An arginine on a helix of the target, a MaoC-like domain-containing protein from a Betaproteobacteria bacterium, meets the starting binder in three ways: through backbone hydrogen bonds, a salt bridge and nonpolar packing. The binder is a helical miniprotein of 94 residues. All structures and binding outcomes here are computed, not measured.

Target: MNAELAAASLGTEFRGRPRKLTHARALALSGGPFDLPVWPEKNLHTDRDAAREAGLAEIVVSGTQWVGYTVGLLVELCGPAWFAHGEIEHRITRSVPIDETLMPVATLAARESVPSGVRVVFSVRCENGAGEQVLVGKASCLLPVGSER

Starting binder: MEDLEEVAERLIEIMKEFAERRGSRVLEWIVEYIERAARNYRREFGNEESARELRQAVVEAFFAFLPELDDEDLREVLRRLDREDLDAFFSIVR

In silico complex, binder last:
């Protein structure tokens, strides 16, 4: 368990570092293999015309690319216990256009001592540069006794 | 066509390099997770349950690893994966 989490009271917010979703990153992740005859593949994540044909004002970033920022914050807080005992439920609530900056946030909602350790519950969200929520959810993790991790 | 263990070992090798290069504890924990799943897969002789767990660990590691890279490192990682690795990862992720 992270030392900051161990000392936290209910309602404490833990904020991850801001992450900019660049066009170069979207091309790399959504454009297909670099050795394609015509790279990148055109889709709503790589090409503005394709995005406009789908009814979007701009290229939007695939949720699989940025949902991981929230998980990364939970790994920092819970340590390796996250992979053994972590659970997350989330919902994407807003599309994210290219070049947005996102920040994951976890708020400590519950802490319960159990025989095997401490169970923590977070409400989670991801915020864009305007402070709007693009992801909301809930996460929990059992942190075993011997919490140096 | 690559098998699951080869994909996992290649991803582990790449991830270890970047964890050391960047000094990232999050990346180190991700590597430990997938390594544990790979060891269990070998110990269980690739039975159905251990194969499912390793496949899940590869997907989760990929989801957790790429967001921790800056754009330069991301391009380097994706360039080093071959076409079959990329098809496997992106068919899972896309």

That arginine is target Arg25. Nearby, the target offers a loop bearing Pro33, Phe34 and Asp35, and a helical surface running from Thr64 to Phe83. Each mutant is compared with the parent, the best design so far.

Relative to the parent, F63Y with P67Q is predicted to bind far worse. Binder Phe63 originally rests on target Thr64, and Pro67 on target Gly68 and Tyr69. The mutant cannot be placed reliably. Both mutations add polar groups that may be costly to bury, so either could be responsible.

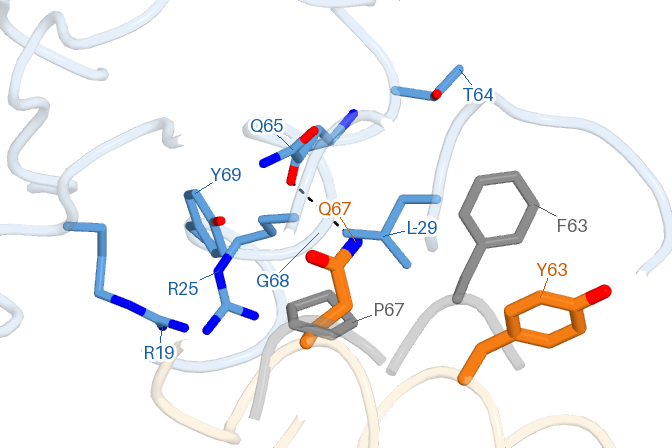
F63Y and P67Q near target Thr64, Gly68 and Tyr69, with old side chains gray, new ones orange and target residues blue. Throughout, dashed lines are the polar contacts of just the one model drawn; only those that persist from model to model count as bonds in the text.

Following E28D and R83P, the binder is predicted to bind about as strongly as before. Binder position 28 makes no lasting contact either way. Proline gives up Arg83's packing on target Pro33 and its salt bridge to Asp35, suggesting that both are dispensable.

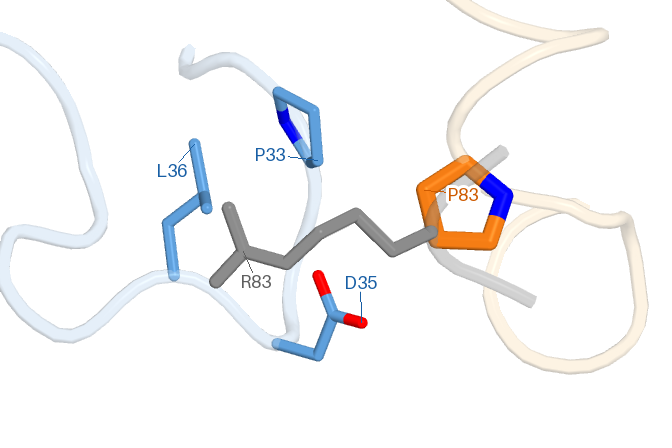
R83P beside target Pro33, Asp35 and Leu36.

Set against the parent, the W29S and R94Q mutant is expected to bind about the same. Binder Trp29 covers target Val75, Gly79 and Pro80, whereas serine reaches only Pro80, and Gln94 drops the salt bridge to target Glu41. New contacts, including binder Glu32 against target Pro80, may compensate.

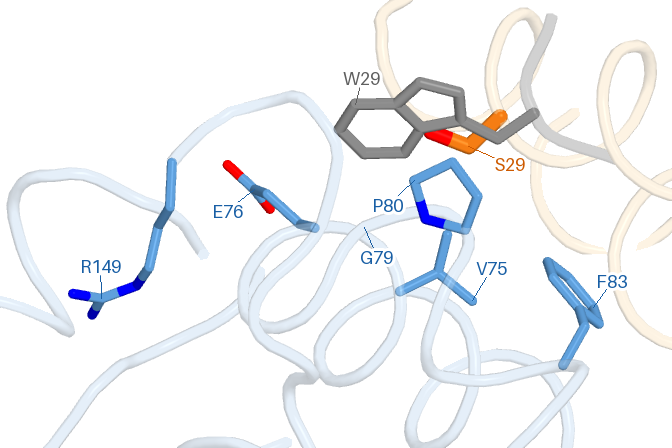
W29S near target Val75, Gly79 and Pro80.

In the prediction, R83K with V93T makes a poorer binder than the parent. Lys83 keeps the charge but leaves target Pro33 and Asp35, merely brushing Trp39, and Thr93 loses a faint touch on target Thr64. Since proline is tolerated at 83, the lost salt bridge alone does not explain the decline.

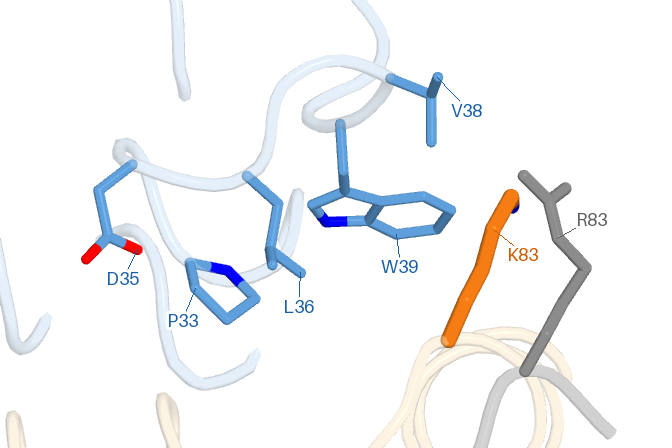
R83K near target Pro33, Asp35 and Trp39.

Under L69R and D87A, predicted affinity falls steeply, and no dependable binding mode emerges. In the parent, the Leu69 backbone hydrogen-bonds to target Arg25, while Asp87 only grazes target Pro33. An arginine near target Arg19 and Arg25 may be repelled, although its effect is not isolated.

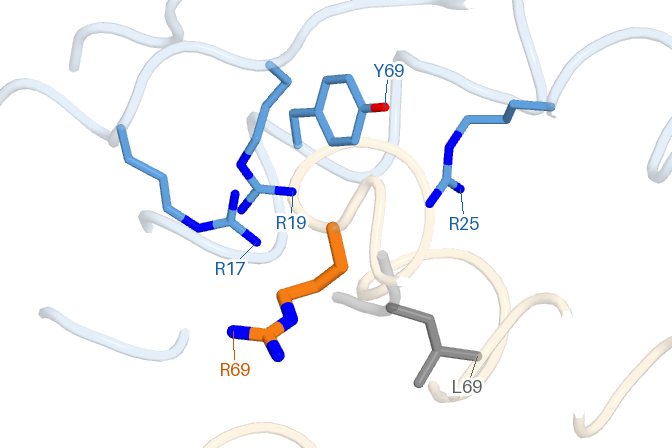
L69R, laid onto the parent's pose, near target Arg17, Arg19 and Arg25.

The P67L and V93A mutant shows essentially unchanged binding in the prediction. Leu67 retains the backbone hydrogen bond to target Arg19 and the packing on Gly68 and Tyr69, and also reaches Gln65. Ala93 makes no stable contact. Leucine seems to fit, but the starting design remains the parent.

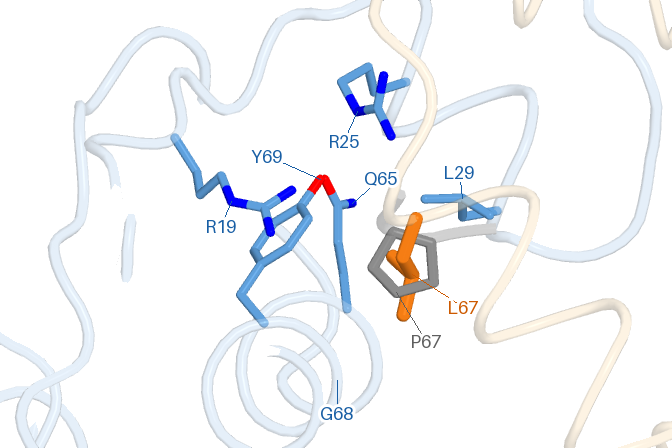
P67L near target Arg19, Gln65, Gly68 and Tyr69.

Compared with the parent, R79W with R83F is predicted to bind worse. The binder's two arginines lie along target Pro33, Phe34 and Asp35; the mutant's placement is uncertain. Rigid aromatic rings may suit this loop less well than flexible, charged chains.

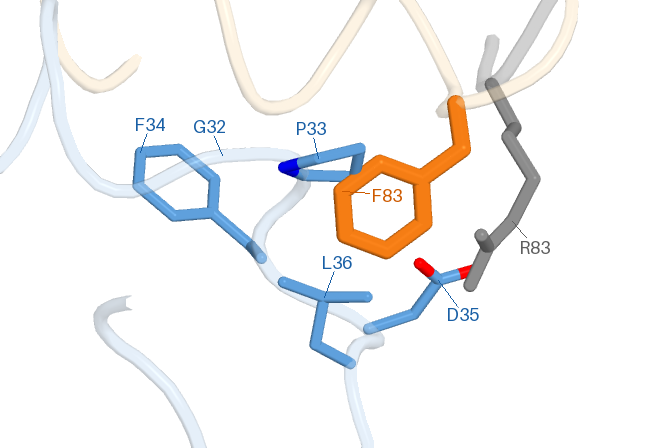
R83F, laid onto the parent's pose, beside target Pro33, Phe34 and Asp35.

After L74F and R83G, the binder is expected to bind far more weakly, with no trustworthy model of the complex. Binder Leu74 sits against target Arg25 and Leu29, where a ring may be too bulky. Glycine removes the side chain that pairs with target Asp35 and could also loosen its own helix.

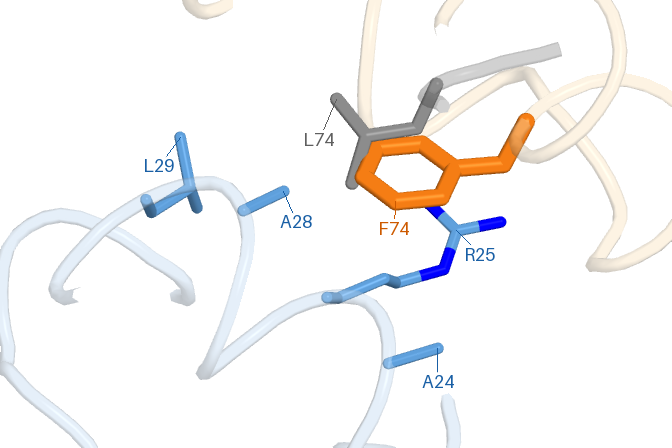
L74F near target Arg25, Ala28 and Leu29.

Between the A64E and P67L mutant and the parent, the mutant is predicted to bind tighter. Binder Ala64 has no steady partner, but the longer glutamate lies against target Gly68 and Val71. Leu67 adds packing on target Leu29 and a backbone hydrogen bond to Arg25. The earlier P67L mutant brings no gain, which points to Glu64 or the combination. Both mutations are carried forward.

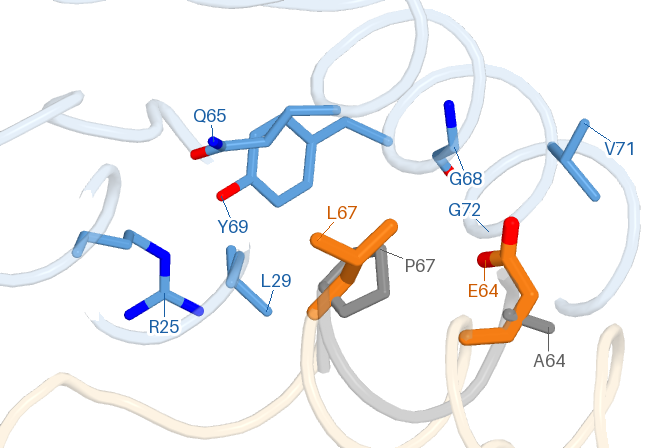
A64E and P67L near target Leu29, Gly68, Tyr69 and Val71.

E68W with R75Y is expected to make a better binder than this new parent. Trp68 trades a salt bridge with target Arg19 for packing on Arg17, Gly72 and Glu76; a glycine leaves room on a helix for a broad ring. Binder Arg75 has no lasting contact, whereas tyrosine lies on target Ala24, Arg25 and Ala28 and hydrogen-bonds to the Arg25 backbone. Either could help, and both are kept.

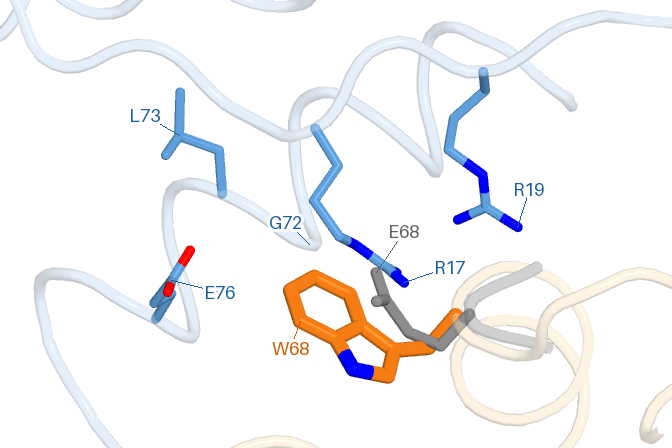
E68W near target Arg17, Arg19, Gly72 and Glu76.

Under W29G and L74M, computed affinity goes up. Gly29 surrenders most of the tryptophan's packing around target Pro80, and Met74 touches target Arg25 and Leu29 just as leucine does. These contacts do not explain the gain, though the interface shifts: binder Glu64 now reaches target Phe83, and Tyr75 target Trp39. This mutant becomes the parent.

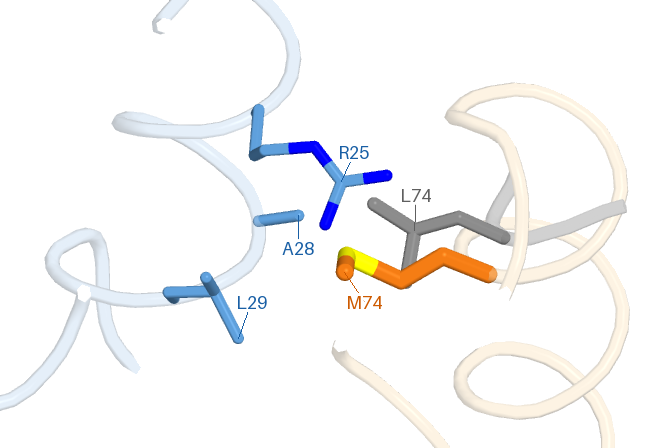
L74M near target Arg25, Ala28 and Leu29.

The W68Q and L86R mutant shows greatly reduced binding in the model. Gln68 keeps the backbone hydrogen bond to target Arg17 but loses the ring's packing on Gly72 and Glu76. Binder position 86 moves from target Pro33 and Asp35 to Phe34, so either change may contribute.

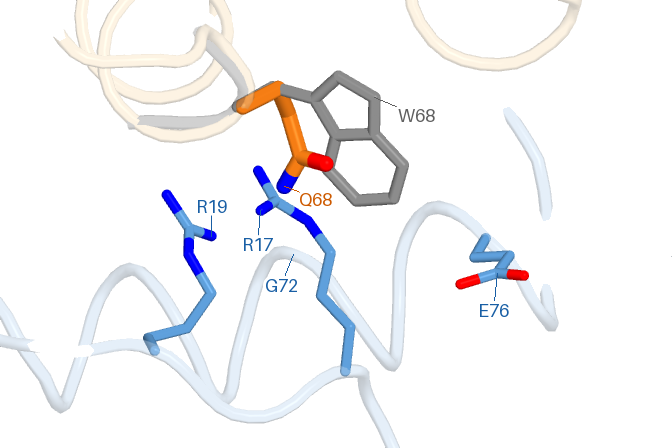
W68Q near target Arg17, Gly72 and Glu76.

Relative to the parent, W68Q with R83P is expected to bind far worse. The packing on target Gly72 and Glu76 again disappears, and Pro83 lets go of target Asp35 and Leu36. Because R83P is tolerated in the starting design, the missing tryptophan is the likelier cause.

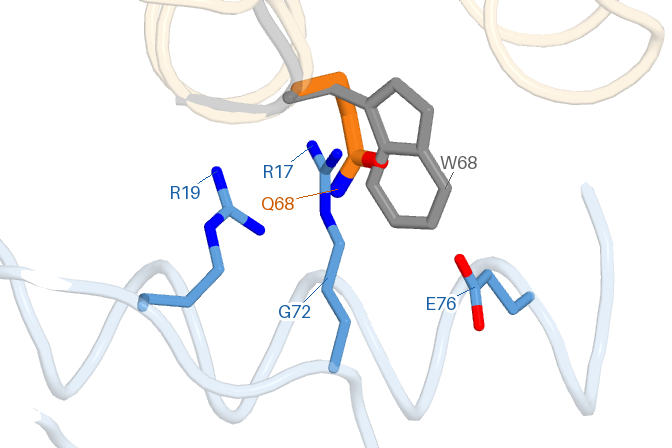
W68Q with target Arg17, Arg19, Gly72 and Glu76.

Following R52E and R80S, the binder is predicted to bind more weakly. Neither position contacts the target steadily, before or after, so direct contacts offer no explanation. The effect may be indirect, as binder Phe90 slips off target Gly32 and Pro33, and Tyr75 off target Trp39.

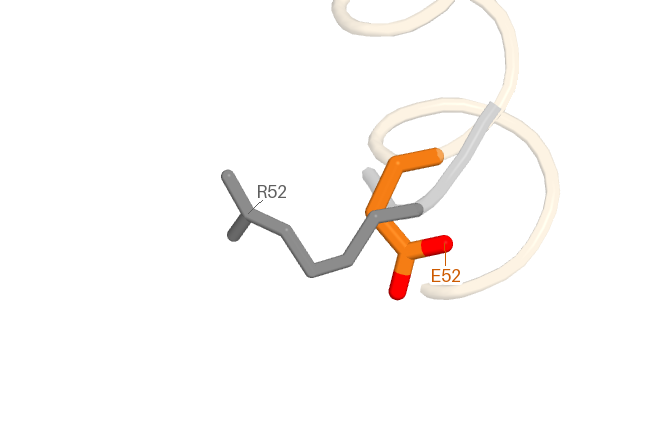
R52E, with no target residue close enough to draw.

Set beside the parent, the D70S and L86R mutant is expected to bind less tightly. Binder position 70 only skims target Arg25 in both. Arg86 replaces leucine's packing on target Pro33 and Asp35 with a salt bridge to Asp35, while binder Phe90 shifts off target Gly32 and Pro33. The charge pair may not repay the lost packing.

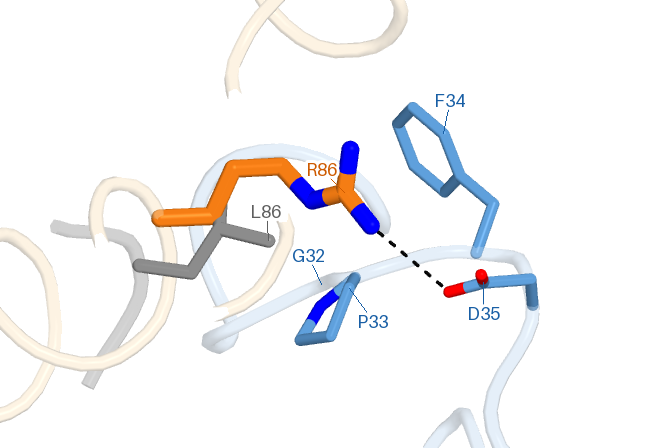
L86R beside target Pro33, Phe34 and Asp35.

E64Q with R83P is predicted to leave the binder on par with the parent. Like glutamate, Gln64 lies against target Val71 and Phe83 and hydrogen-bonds to the Gly72 backbone, suggesting that reach matters more than charge. Pro83 touches target Asp35 without a salt bridge. Neither mutation is kept.

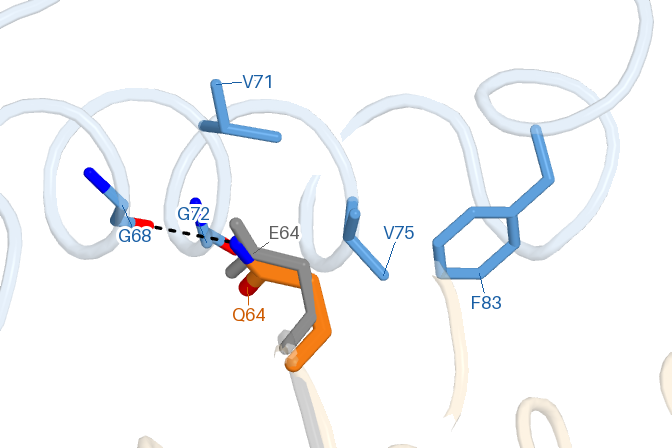
E64Q near target Gly68, Val71, Gly72 and Phe83.

Under M74D and R79Y, modelled affinity drops sharply, and the binder finds no convincing position. Aspartate puts a charge where Met74 nestles against target Arg25 and Leu29, and stripping water from that charge is probably costly. Replacing Arg79, which leans on target Phe34, may add to the loss.

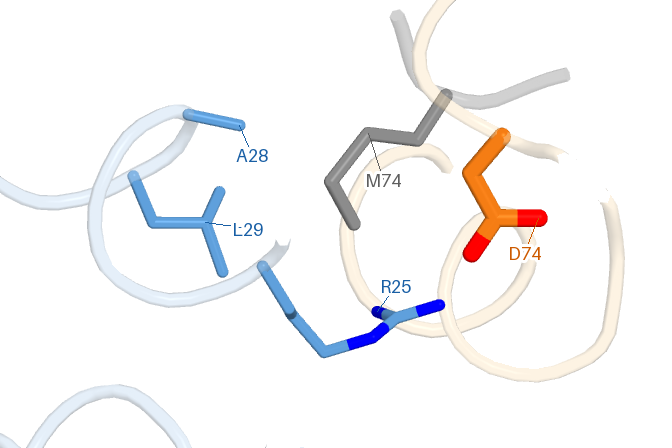
M74D, laid onto the parent's pose, near target Arg25, Ala28 and Leu29.

The L67M and F90Y mutant shows about the same predicted binding as the parent. Met67 still covers target Gly68 and Tyr69 and also touches Leu29. Tyr90 preserves the ring's packing and adds a hydrogen bond to the backbone of target Ala28. Losses elsewhere, such as binder Met74 leaving target Leu29, may offset these additions, and the parent stands.

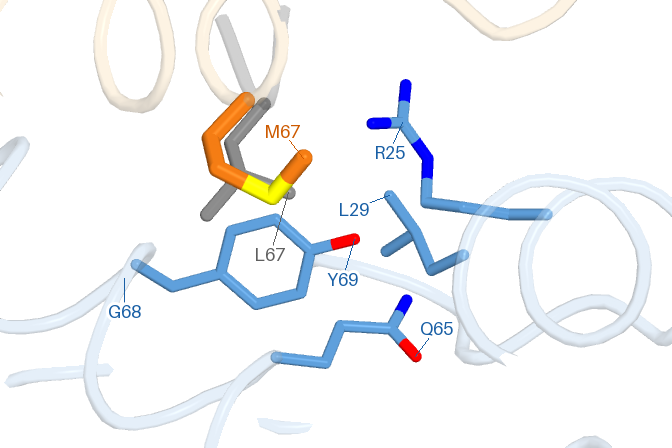
L67M near target Leu29, Gly68 and Tyr69.

The best design overall carries W29G, A64E, P67L, E68W, L74M and R75Y, and is predicted to bind far better than the start.

Final binder: MEDLEEVAERLIEIMKEFAERRGSRVLEGIVEYIERAARNYRREFGNEESARELRQAVVEAFFEFLLWLDDEDMYEVLRRLDREDLDAFFSIVR

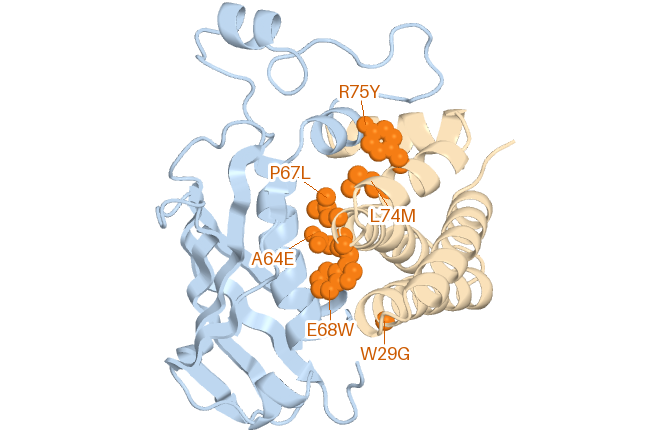
The final complex, with the target pale blue, the binder pale orange and side chains that differ from the start as orange spheres.

Against this target, the predictions favor close packing over added charge pairs. On the helical surface, they prefer a broad aromatic ring at binder position 68, over target Gly72 and Glu76. They also favor a long glutamate or glutamine at 64, reaching target Val71 and Phe83, and a nonpolar residue such as leucine or methionine at 67. The binder's backbone from 67 to 69 holds target Arg17, Arg19 and Arg25, and binder Asp71 pairs with the last of these.

Around target Ala28 and Leu29, the favored design places a flexible hydrophobic chain at binder position 74 and tyrosine at 75, though neither is tested alone. Binder Leu86 and an aromatic ring at 90 cover the target's Pro33 loop. The binder's tryptophan at 29 and salt bridges from 83 and 94 appear expendable. With the caution that each comes paired with another mutation, the predictions argue against glutamine at binder positions 67 or 68, arginine at 69 or 86, aspartate or phenylalanine at 74, and aromatic rings at 79.